Mutating an antibody Fv against a Thalassomonas Hpt domain-containing protein

Target, possibly one domain of the full protein: MLDLYMQQSRLYLDEISAAVTEDSQDKWQDRCHKMKGAAGSIGLKQLHAKLVVAEKFTEGQNQKRQLLTEILALNDSAVAAFKSWLEQL

Starting Fv: VH: EVQLVESGGGLVQPGGSLRLSCVASGLTFDDHAMSWVRQAPGKGLEWVSAINVFVDTTYYSDSVKGRFTISRDSSMNTLYLQMDSLRVEDTAVYFCARRDDDLPYTISLRPYNFAYWGQGTLVTVSS VL: QSVVTQPPSVSAAPGQKVTISCSGGSFNIRYYPVSWYQQLPGTAPKLLIYDNNKRPSGIPDRFSGSKSGTSATLDITGLQTGDEADYYCGTWDLSRSAFVFGGGTKLTVL

Predicted starting complex, target first:
């Protein structure tokens, strides 16, 4: 479960980053939608909620870069918490 | 060719402050993951801090959090390390280090591939 | 104490092979790429291996890296006296939000 999420989220986060660089609204929306689905499938609620907002976001590159920064921080926190929880079981 | 030159080291008393600089030159693209790495005399490498300008994020080792501040002046292609509340255990050669921009970059993997290193600057904290 | 561990020293004769290990866990080596560095006496470190097993330009193929699970290795074949150095692994540690180096391995060529 976590290994699959790590593989998927790396792909999607890398493509979200590329969408910011390319200034592509279509790619941004598509990859945020996919990342949202991945986060939801393993119950990462805060990250999922952030990606709901991000998917609909239409502002420019600088604002998207800031939003990506927040997504990366939330993903790191969520994965660390999930992994710590699994190791306690 | 990328060159990194550190400066600002010296002798300081415990509790004092120093500011290190690292001037980078050469052709580079935007996504610089630049770091400070230190090495105490006769010891191994210790990563201290990094800045990732693409996502405007700074990182610190636990040993320096709250005392050191990394920053960058993009117009001068210069990396800084403000070191406050210095302790004897901060005595080390401080290197700046940087990835090669031609190497693959996957933002979520933190690819701190330190391809370029400066010569180091010595910081001695002693009473 | 290093978050990732390396043997303090290894040795072998010229022409032989040596293997240096780097042991970590699920917060670092398992999920993050490993890089390896050579530090000759009195010099700054030099990148040998990035992304677990890739060599930057100018690094001969007798240096090779690999990773399995929570452990990484650096293999050096055809040892030369000029290979005497300290060797460090490094990777990201998620739980610390920090890059970490191993404690270093001193290679002696006998």
């Amino acid at each position: 479960m976590l290994d699959l999420y790590m593989q998927q989220s790396r792909l999607y986060l890398d493509e979200i980053s590329a969408a910011v660089t390319e200034d592509s609204q279509d790619k941004w929306q598509d990859r945020c939608h996919k990342m949202k689905g991945a986060a939801g499938s393993i119950g990462l609620k805060q990250l999922h909620a952030k990606l709901v907002v991000a998917e609909k976001f239409t502002e420019g590159q600088n604002q998207k870069r800031q939003l990506l920064t927040e997504i990366l921080a939330l993903n790191d926190s969520a994965v660390a918490a999930f992994k710590s929880w699994l190791e306690q079981l | 060719e990328v060159q990194l030159v550190e400066s600002g080291g010296g002798l300081v008393q415990p509790g004092g402050s120093l500011r290190l600089s690292c001037v980078a030159s050469g052709l580079t693209f935007d996504d610089h993951a630049m770091s400070w790495v230190r090495q105490a005399p006769g010891k191994g490498l210790e990563w201290v801090s990094a800045i990732n300008v693409f996502v405007d994020t700074t990182y610190y080792s636990d040993s320096v959090k709250g005392r050191f501040t990394i920053s960058r002046d993009s117009s001068m292609n210069t990396l800084y390390l403000q070191m406050d509340s210095l302790r004897v255990e901060d005595t080390a050669v401080y290197f700046c280090a940087r990835r090669d921009d031609d190497l693959p970059y996957t933002i979520s993997l933190r690819p701190y591939n330190f391809a370029y290193w400066g010569q180091g600057t010595l910081v001695t904290v002693s009473s | 104490q290093s978050v990732v561990t390396q043997p303090p020293s290894v040795s072998a004769a010229p022409g032989q092979k040596v293997t240096i290990s780097c042991s970590g866990g699920s917060f670092n080596i398992r999920y993050y790429p490993v890089s390896w560095y050579q530090q000759l006496p009195g010099t700054a470190p030099k990148l040998l291996i990035y992304d677990n097993n890739k060599r930057p330009s100018g690094i001969p193929d007798r240096f090779s890296g690999s990773k399995s699970g929570t452990s990484a290795t650096l293999d050096i074949t055809g040892l030369q006296t000029g290979d005497e150095a300290d060797y460090y692994c490094g990777t990201w540690d998620l739980s610390r939000s920090a890059f970490v180096f191993g404690g270093g391995t001193k290679l002696t060529v006998l």

The site was a helical surface where a nonpolar stretch (Met6, Leu13, Leu72, Val79, Ala80) lay among charged residues (Asp3, Arg10, Asp14, Asp76, Lys83), with Val20, Arg65 and Thr69 toward one end. Antibody residues are marked VH or VL and numbered sequentially along each chain; unmarked residues are the target's. All structures and binding outcomes here were computed, and none was measured. Each design was compared with the template, the best design up to that point.

Design 1. VH p.Leu109Phe changed a CDR-H3 residue that rested against Arg10. Predicted affinity held level, and the template was kept. The ring also lay on Arg10, though VL Ser26 lost its packing on Lys83. Either hydrophobic side chain apparently could cover the arginine's aliphatic stem.

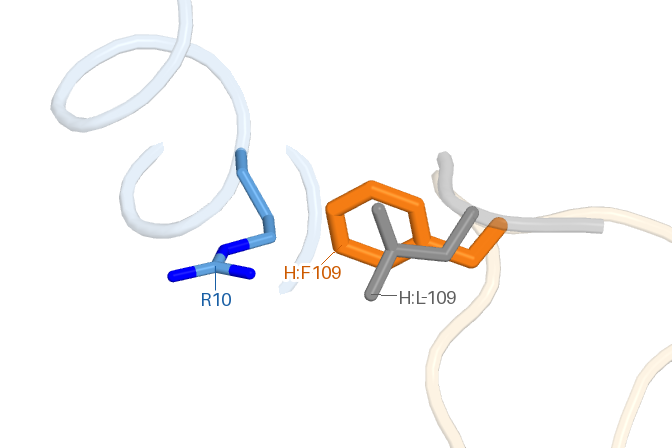
VH p.Leu109Phe beside Arg10, with the old side chain gray, the new one orange and target residues blue, as in all close-ups. Throughout, dashed lines are the polar contacts of just the one model drawn; a bond that most other predictions lack is treated as absent in the text.

Design 2. VL p.Ser26Asn replaced a CDR-L1 serine that leaned on Lys83. It underperformed the template in silico and was dropped. The complex could not be placed reliably; the larger amide may have fitted poorly so near the lysine.

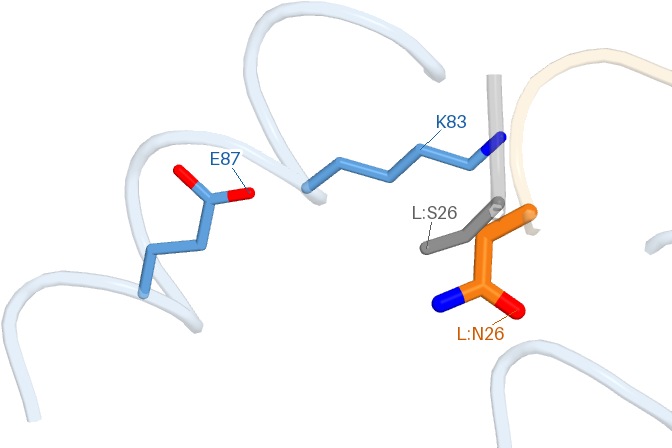
VL p.Ser26Asn with Lys83 and Glu87.

Design 3. VH p.Arg110Met altered the CDR-H3 arginine that formed a salt bridge with Asp76. The design ranked far worse and was set aside. No dependable binding mode emerged. Methionine keeps much of arginine's length but has no charge, so the aspartate was probably left without a partner.

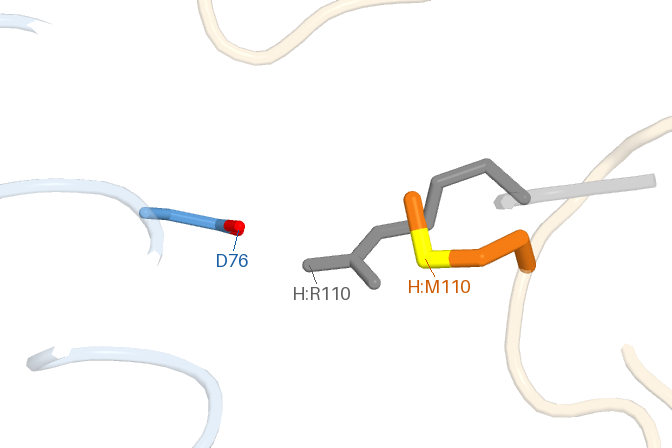
VH p.Arg110Met overlaid on the template's pose, with Asp76.

Design 4. VL p.Tyr32Phe removed the hydroxyl from a CDR-L1 residue that only grazed Arg10. The mutation was predicted to diminish binding sharply and was not kept. The pose became uncertain, an effect that so faint a contact did not explain.

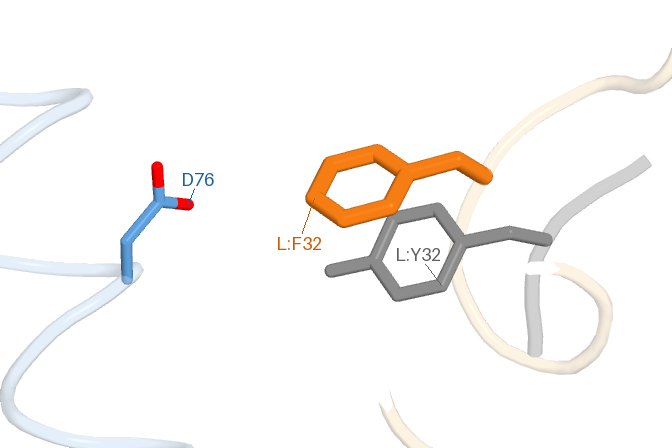
VL p.Tyr32Phe with Asp76.

Design 5. VL p.Tyr31Lys replaced a CDR-L1 tyrosine that hydrogen-bonded to Asp3, packed against Asp3, Met6 and Lys83, and made a backbone hydrogen bond with Arg10. It scored far below the template, which stayed. Its placement was unresolved. Lysine might have paired with Asp3, but it gave up the ring and likely brought positive charge close to Arg10 and Lys83.

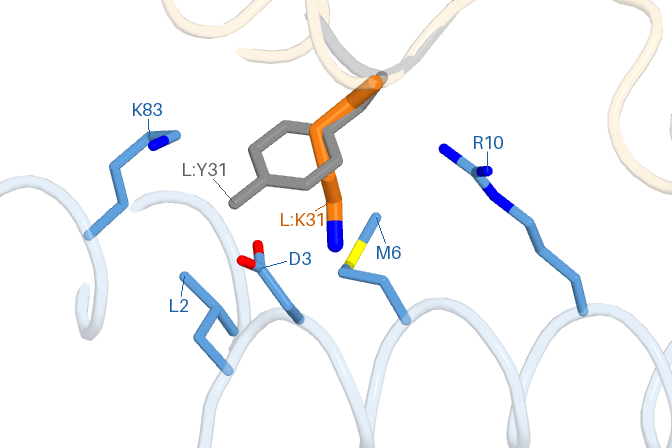
VL p.Tyr31Lys overlaid on the template's pose, with Leu2, Asp3, Met6, Arg10 and Lys83.

Design 6. VL p.Tyr31Phe kept the ring that lay on Met6 and Lys83 and removed the hydroxyl available to Asp3. Predicted affinity decreased, so the tyrosine remained. The model gave no trustworthy pose. Since only the hydroxyl differed, the hydrogen bond to Asp3 probably mattered alongside the packing.

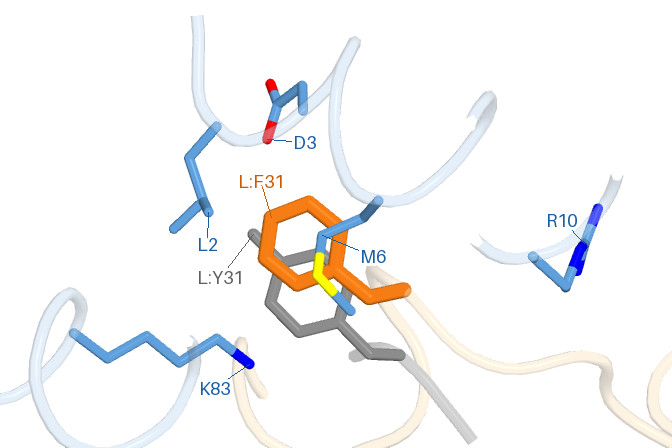
VL p.Tyr31Phe among Leu2, Asp3, Met6, Arg10 and Lys83.

Design 7. VH p.Tyr105His changed a CDR-H3 residue in marginal contact with Asp14. The ranking hardly moved, and the template stood. Histidine made no consistent target contact, and VL Ser26 no longer packed on Lys83. This position seemed to contribute little with either ring.

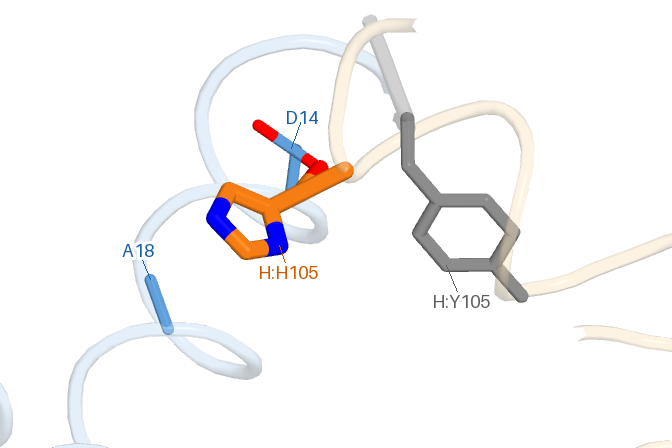
VH p.Tyr105His near Asp14 and Ala18, with the template overlaid on the new pose.

Design 8. VH p.Ile107Leu moved the branch point of a CDR-H3 side chain that packed against Leu72. It scored on a par with the template and was not adopted. The leucine merely brushed Asp14 and Ser17. The contacts did not show why leaving Leu72 cost so little.

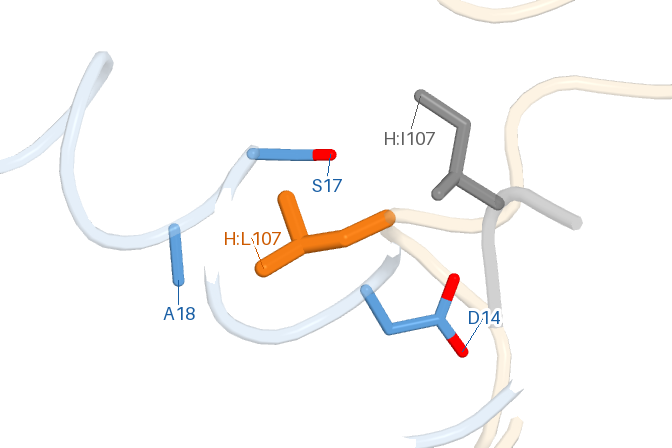
VH p.Ile107Leu near Asp14, Ser17 and Ala18, with the template overlaid on the new pose.

Design 9. VH p.Arg110Ser put a short polar residue in place of the salt-bridge partner of Asp76. Predicted affinity decreased steeply, and the arginine was retained. The Fv found no well-defined position. That both a long nonpolar and a small polar replacement fared so poorly pointed to a need for positive charge within reach of Asp76.

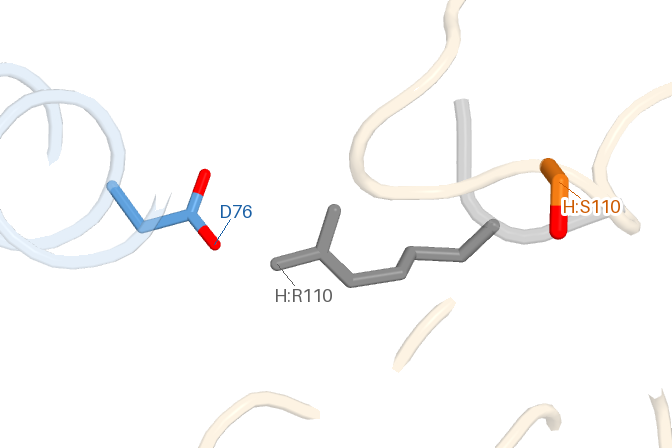
VH p.Arg110Ser opposite Asp76.

Design 10. VL p.Leu94Tyr enlarged the CDR-L3 residue nestled against Asp76, Val79 and Ala80. This design ranked worse and went no further. Its pose was too uncertain to assign contacts. A long, rigid ring may have suited this patch of helix less well than a compact aliphatic group.

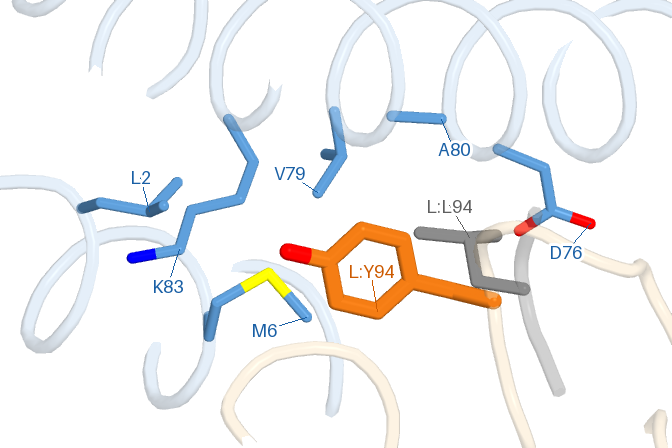
VL p.Leu94Tyr with Leu2, Met6, Asp76, Val79, Ala80 and Lys83.

Design 11. VL p.Tyr31Val placed a small branched residue where tyrosine had spanned Asp3, Met6 and Lys83. It underperformed in silico, leaving the template unchanged. No reliable arrangement was found. Valine cannot hydrogen-bond through its side chain and was presumably too short to cover the same surface.

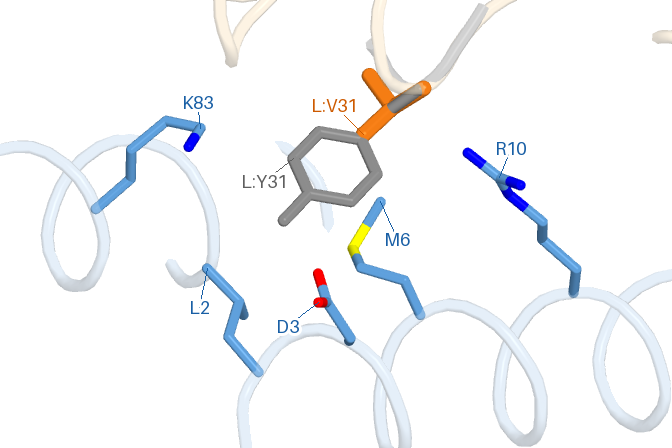
VL p.Tyr31Val overlaid on the template's pose, with Leu2, Asp3, Met6, Arg10 and Lys83.

Design 12. VH p.Val55Leu lengthened a CDR-H2 residue that packed on Thr69 and made a backbone hydrogen bond with it. The design outperformed the template in silico and replaced it. Leucine preserved that bond but now packed against Leu68 and Leu72, while VH Ile107 gained contact with Leu13. The extra reach probably buried more of the target's hydrophobic surface.

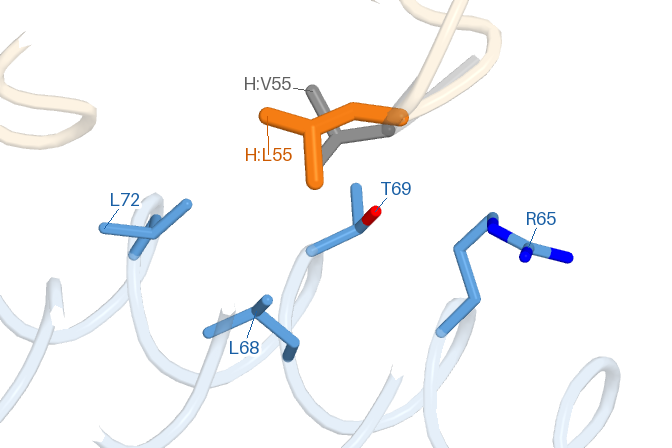
VH p.Val55Leu with Arg65, Leu68, Thr69 and Leu72.

Design 13. VL p.Leu94Thr made the residue on Asp76, Val79 and Ala80 smaller and more polar. It scored far below the new template and was discarded. The binding mode was left in doubt. Together with the tyrosine result, this suggested that the patch favored both leucine's size and its nonpolar character.

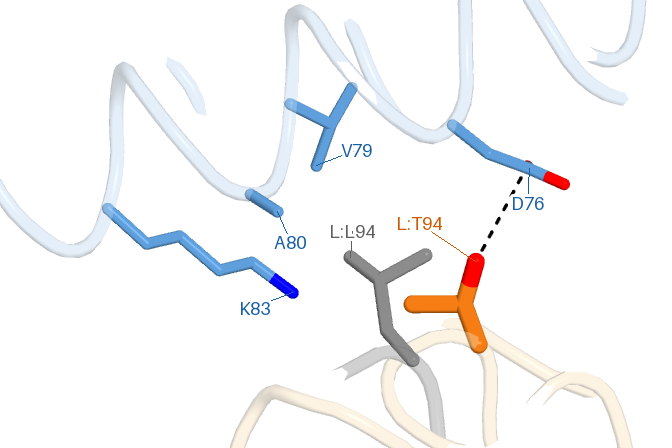
VL p.Leu94Thr facing Asp76, Val79, Ala80 and Lys83.

Design 14. VH p.Leu103Arg added charge at a CDR-H3 position with no persistent target contact. It was predicted to diminish binding and was not carried forward. The arginine only skimmed Leu11 and Asp14, but contacts shifted elsewhere. VH Leu109 reached Leu72, VL Tyr32 met Met6, and VL Asp51 formed a salt bridge with Arg10. Meanwhile VH Phe54 left Leu68, and VH Leu55 lost both its Leu72 packing and its backbone bond with Thr69. The loosening of CDR-H2 may have outweighed the gains.

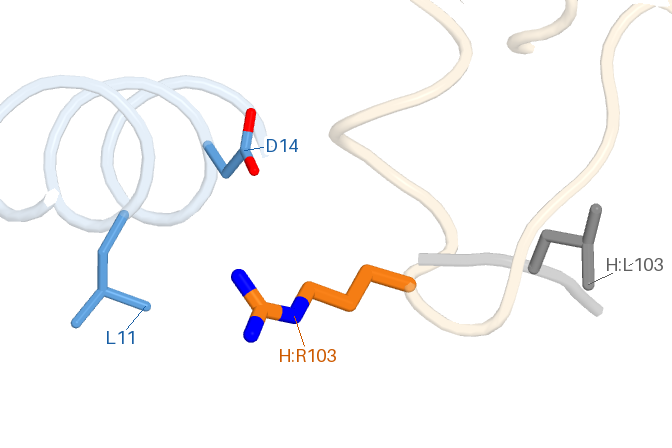
VH p.Leu103Arg near Leu11 and Asp14, with the template overlaid on the new pose.

Design 15. VL p.Tyr31Arg replaced the tyrosine that, in the current template, packed on Leu2, Asp3, Met6 and Lys83 and hydrogen-bonded to Asp3. The design ranked far worse, and the template held. No credible pose was obtained. Both cationic replacements cost more than the neutral ones had, suggesting that nearby positive charge compounded the loss of the phenol group.

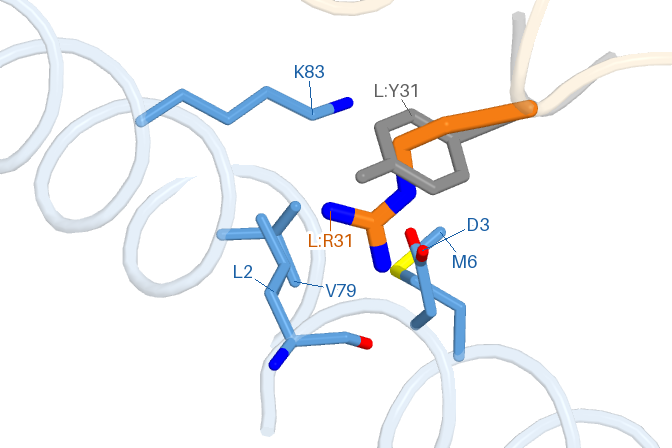
VL p.Tyr31Arg overlaid on the template's pose, with Leu2, Asp3, Met6, Val79 and Lys83.

Design 16. VH p.Ser108Asn changed a CDR-H3 serine lying against Leu13. Predicted affinity was essentially unchanged, so the serine stayed. Asparagine made the same contact, and its amide apparently fitted without adding a useful interaction.

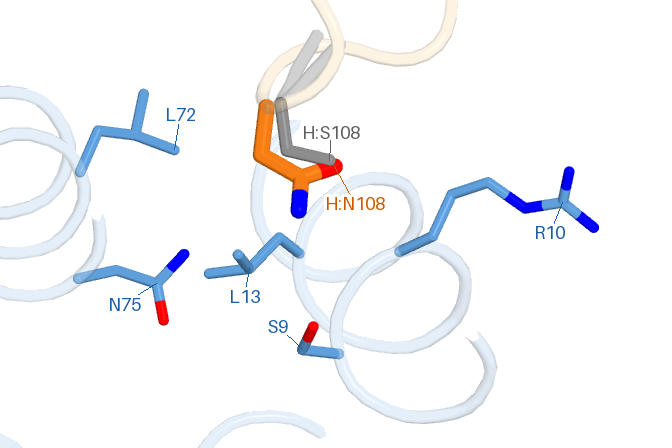
VH p.Ser108Asn with Ser9, Arg10, Leu13, Leu72 and Asn75.

Design 17. VL p.Phe27Trp enlarged a CDR-L1 ring that sat on Ala80 and Lys83. The mutation was predicted to boost binding and entered the template, joining VH Leu55. Tryptophan kept both contacts and added a hydrogen bond to Glu87, while VL Ser26 traded its backbone hydrogen bond with Lys83 for a side-chain one. The indole NH, a donor that phenylalanine lacks, was the likely advantage.

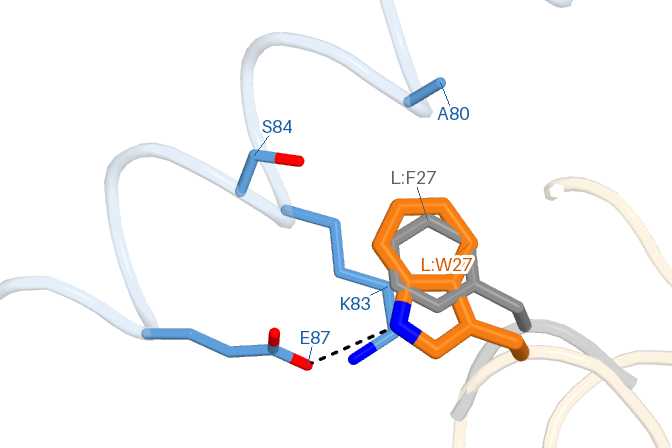
VL p.Phe27Trp with Ala80, Lys83, Ser84 and Glu87.

Design 18. VH p.Thr106Ser removed a methyl group from a CDR-H3 residue that packed against Arg10 and Asp14 in the template. It scored above the template and was adopted. Serine stayed on Arg10 but no longer packed on Asp14. A lost contact did not itself explain the gain, though the smaller residue may have let the loop settle more comfortably.

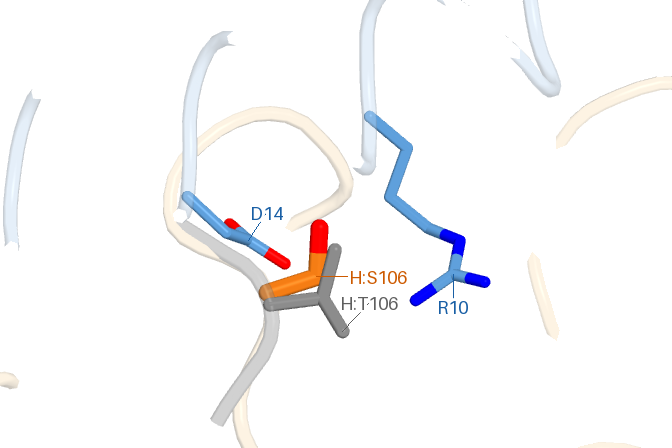
VH p.Thr106Ser beside Arg10 and Asp14.

The best design combined VH p.Val55Leu, VL p.Phe27Trp and VH p.Thr106Ser. It ranked far better than the starting Fv, and its interface was predicted with confidence.

Final Fv: VH: EVQLVESGGGLVQPGGSLRLSCVASGLTFDDHAMSWVRQAPGKGLEWVSAINVFLDTTYYSDSVKGRFTISRDSSMNTLYLQMDSLRVEDTAVYFCARRDDDLPYSISLRPYNFAYWGQGTLVTVSS VL: QSVVTQPPSVSAAPGQKVTISCSGGSWNIRYYPVSWYQQLPGTAPKLLIYDNNKRPSGIPDRFSGSKSGTSATLDITGLQTGDEADYYCGTWDLSRSAFVFGGGTKLTVL

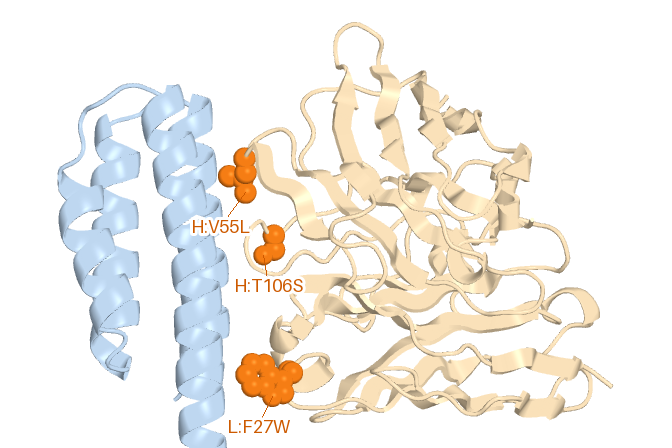
The whole final complex, with the target pale blue, the Fv pale orange and side chains that differ from the start as orange spheres.

Against this target, the predictions favored firm polar pairings around well-fitted hydrophobic contacts. Asp76 called for the long, positive side chain of VH Arg110. The patch at Leu2, Asp3 and Met6 called for both the ring and the hydroxyl of VL Tyr31, with VL Tyr32 also resting on Met6 in the final model. Val79 and Ala80 suited the medium-sized aliphatic VL Leu94, and Leu68 and Leu72 suited the reach of VH Leu55. Ala80, Lys83 and Glu87 favored VL Trp27, an aromatic that can donate a hydrogen bond. Small hydroxyl residues were preferred at VL 26, which bonded to Lys83 and Glu87, and at VH 106, beside Arg10.

VL Arg30 paired with Asp3 and VH Phe54 packed on Val20 and Arg65, but neither was varied. VH 105, 107, 108 and 109 each tolerated the one similar residue tried. The predictions argued against neutralizing VH 110, placing positive charge at VL 31 or VH 103, removing the hydroxyl at VL 31 or VL 32, enlarging VL 26, and making VL 94 either bulkier or smaller and polar.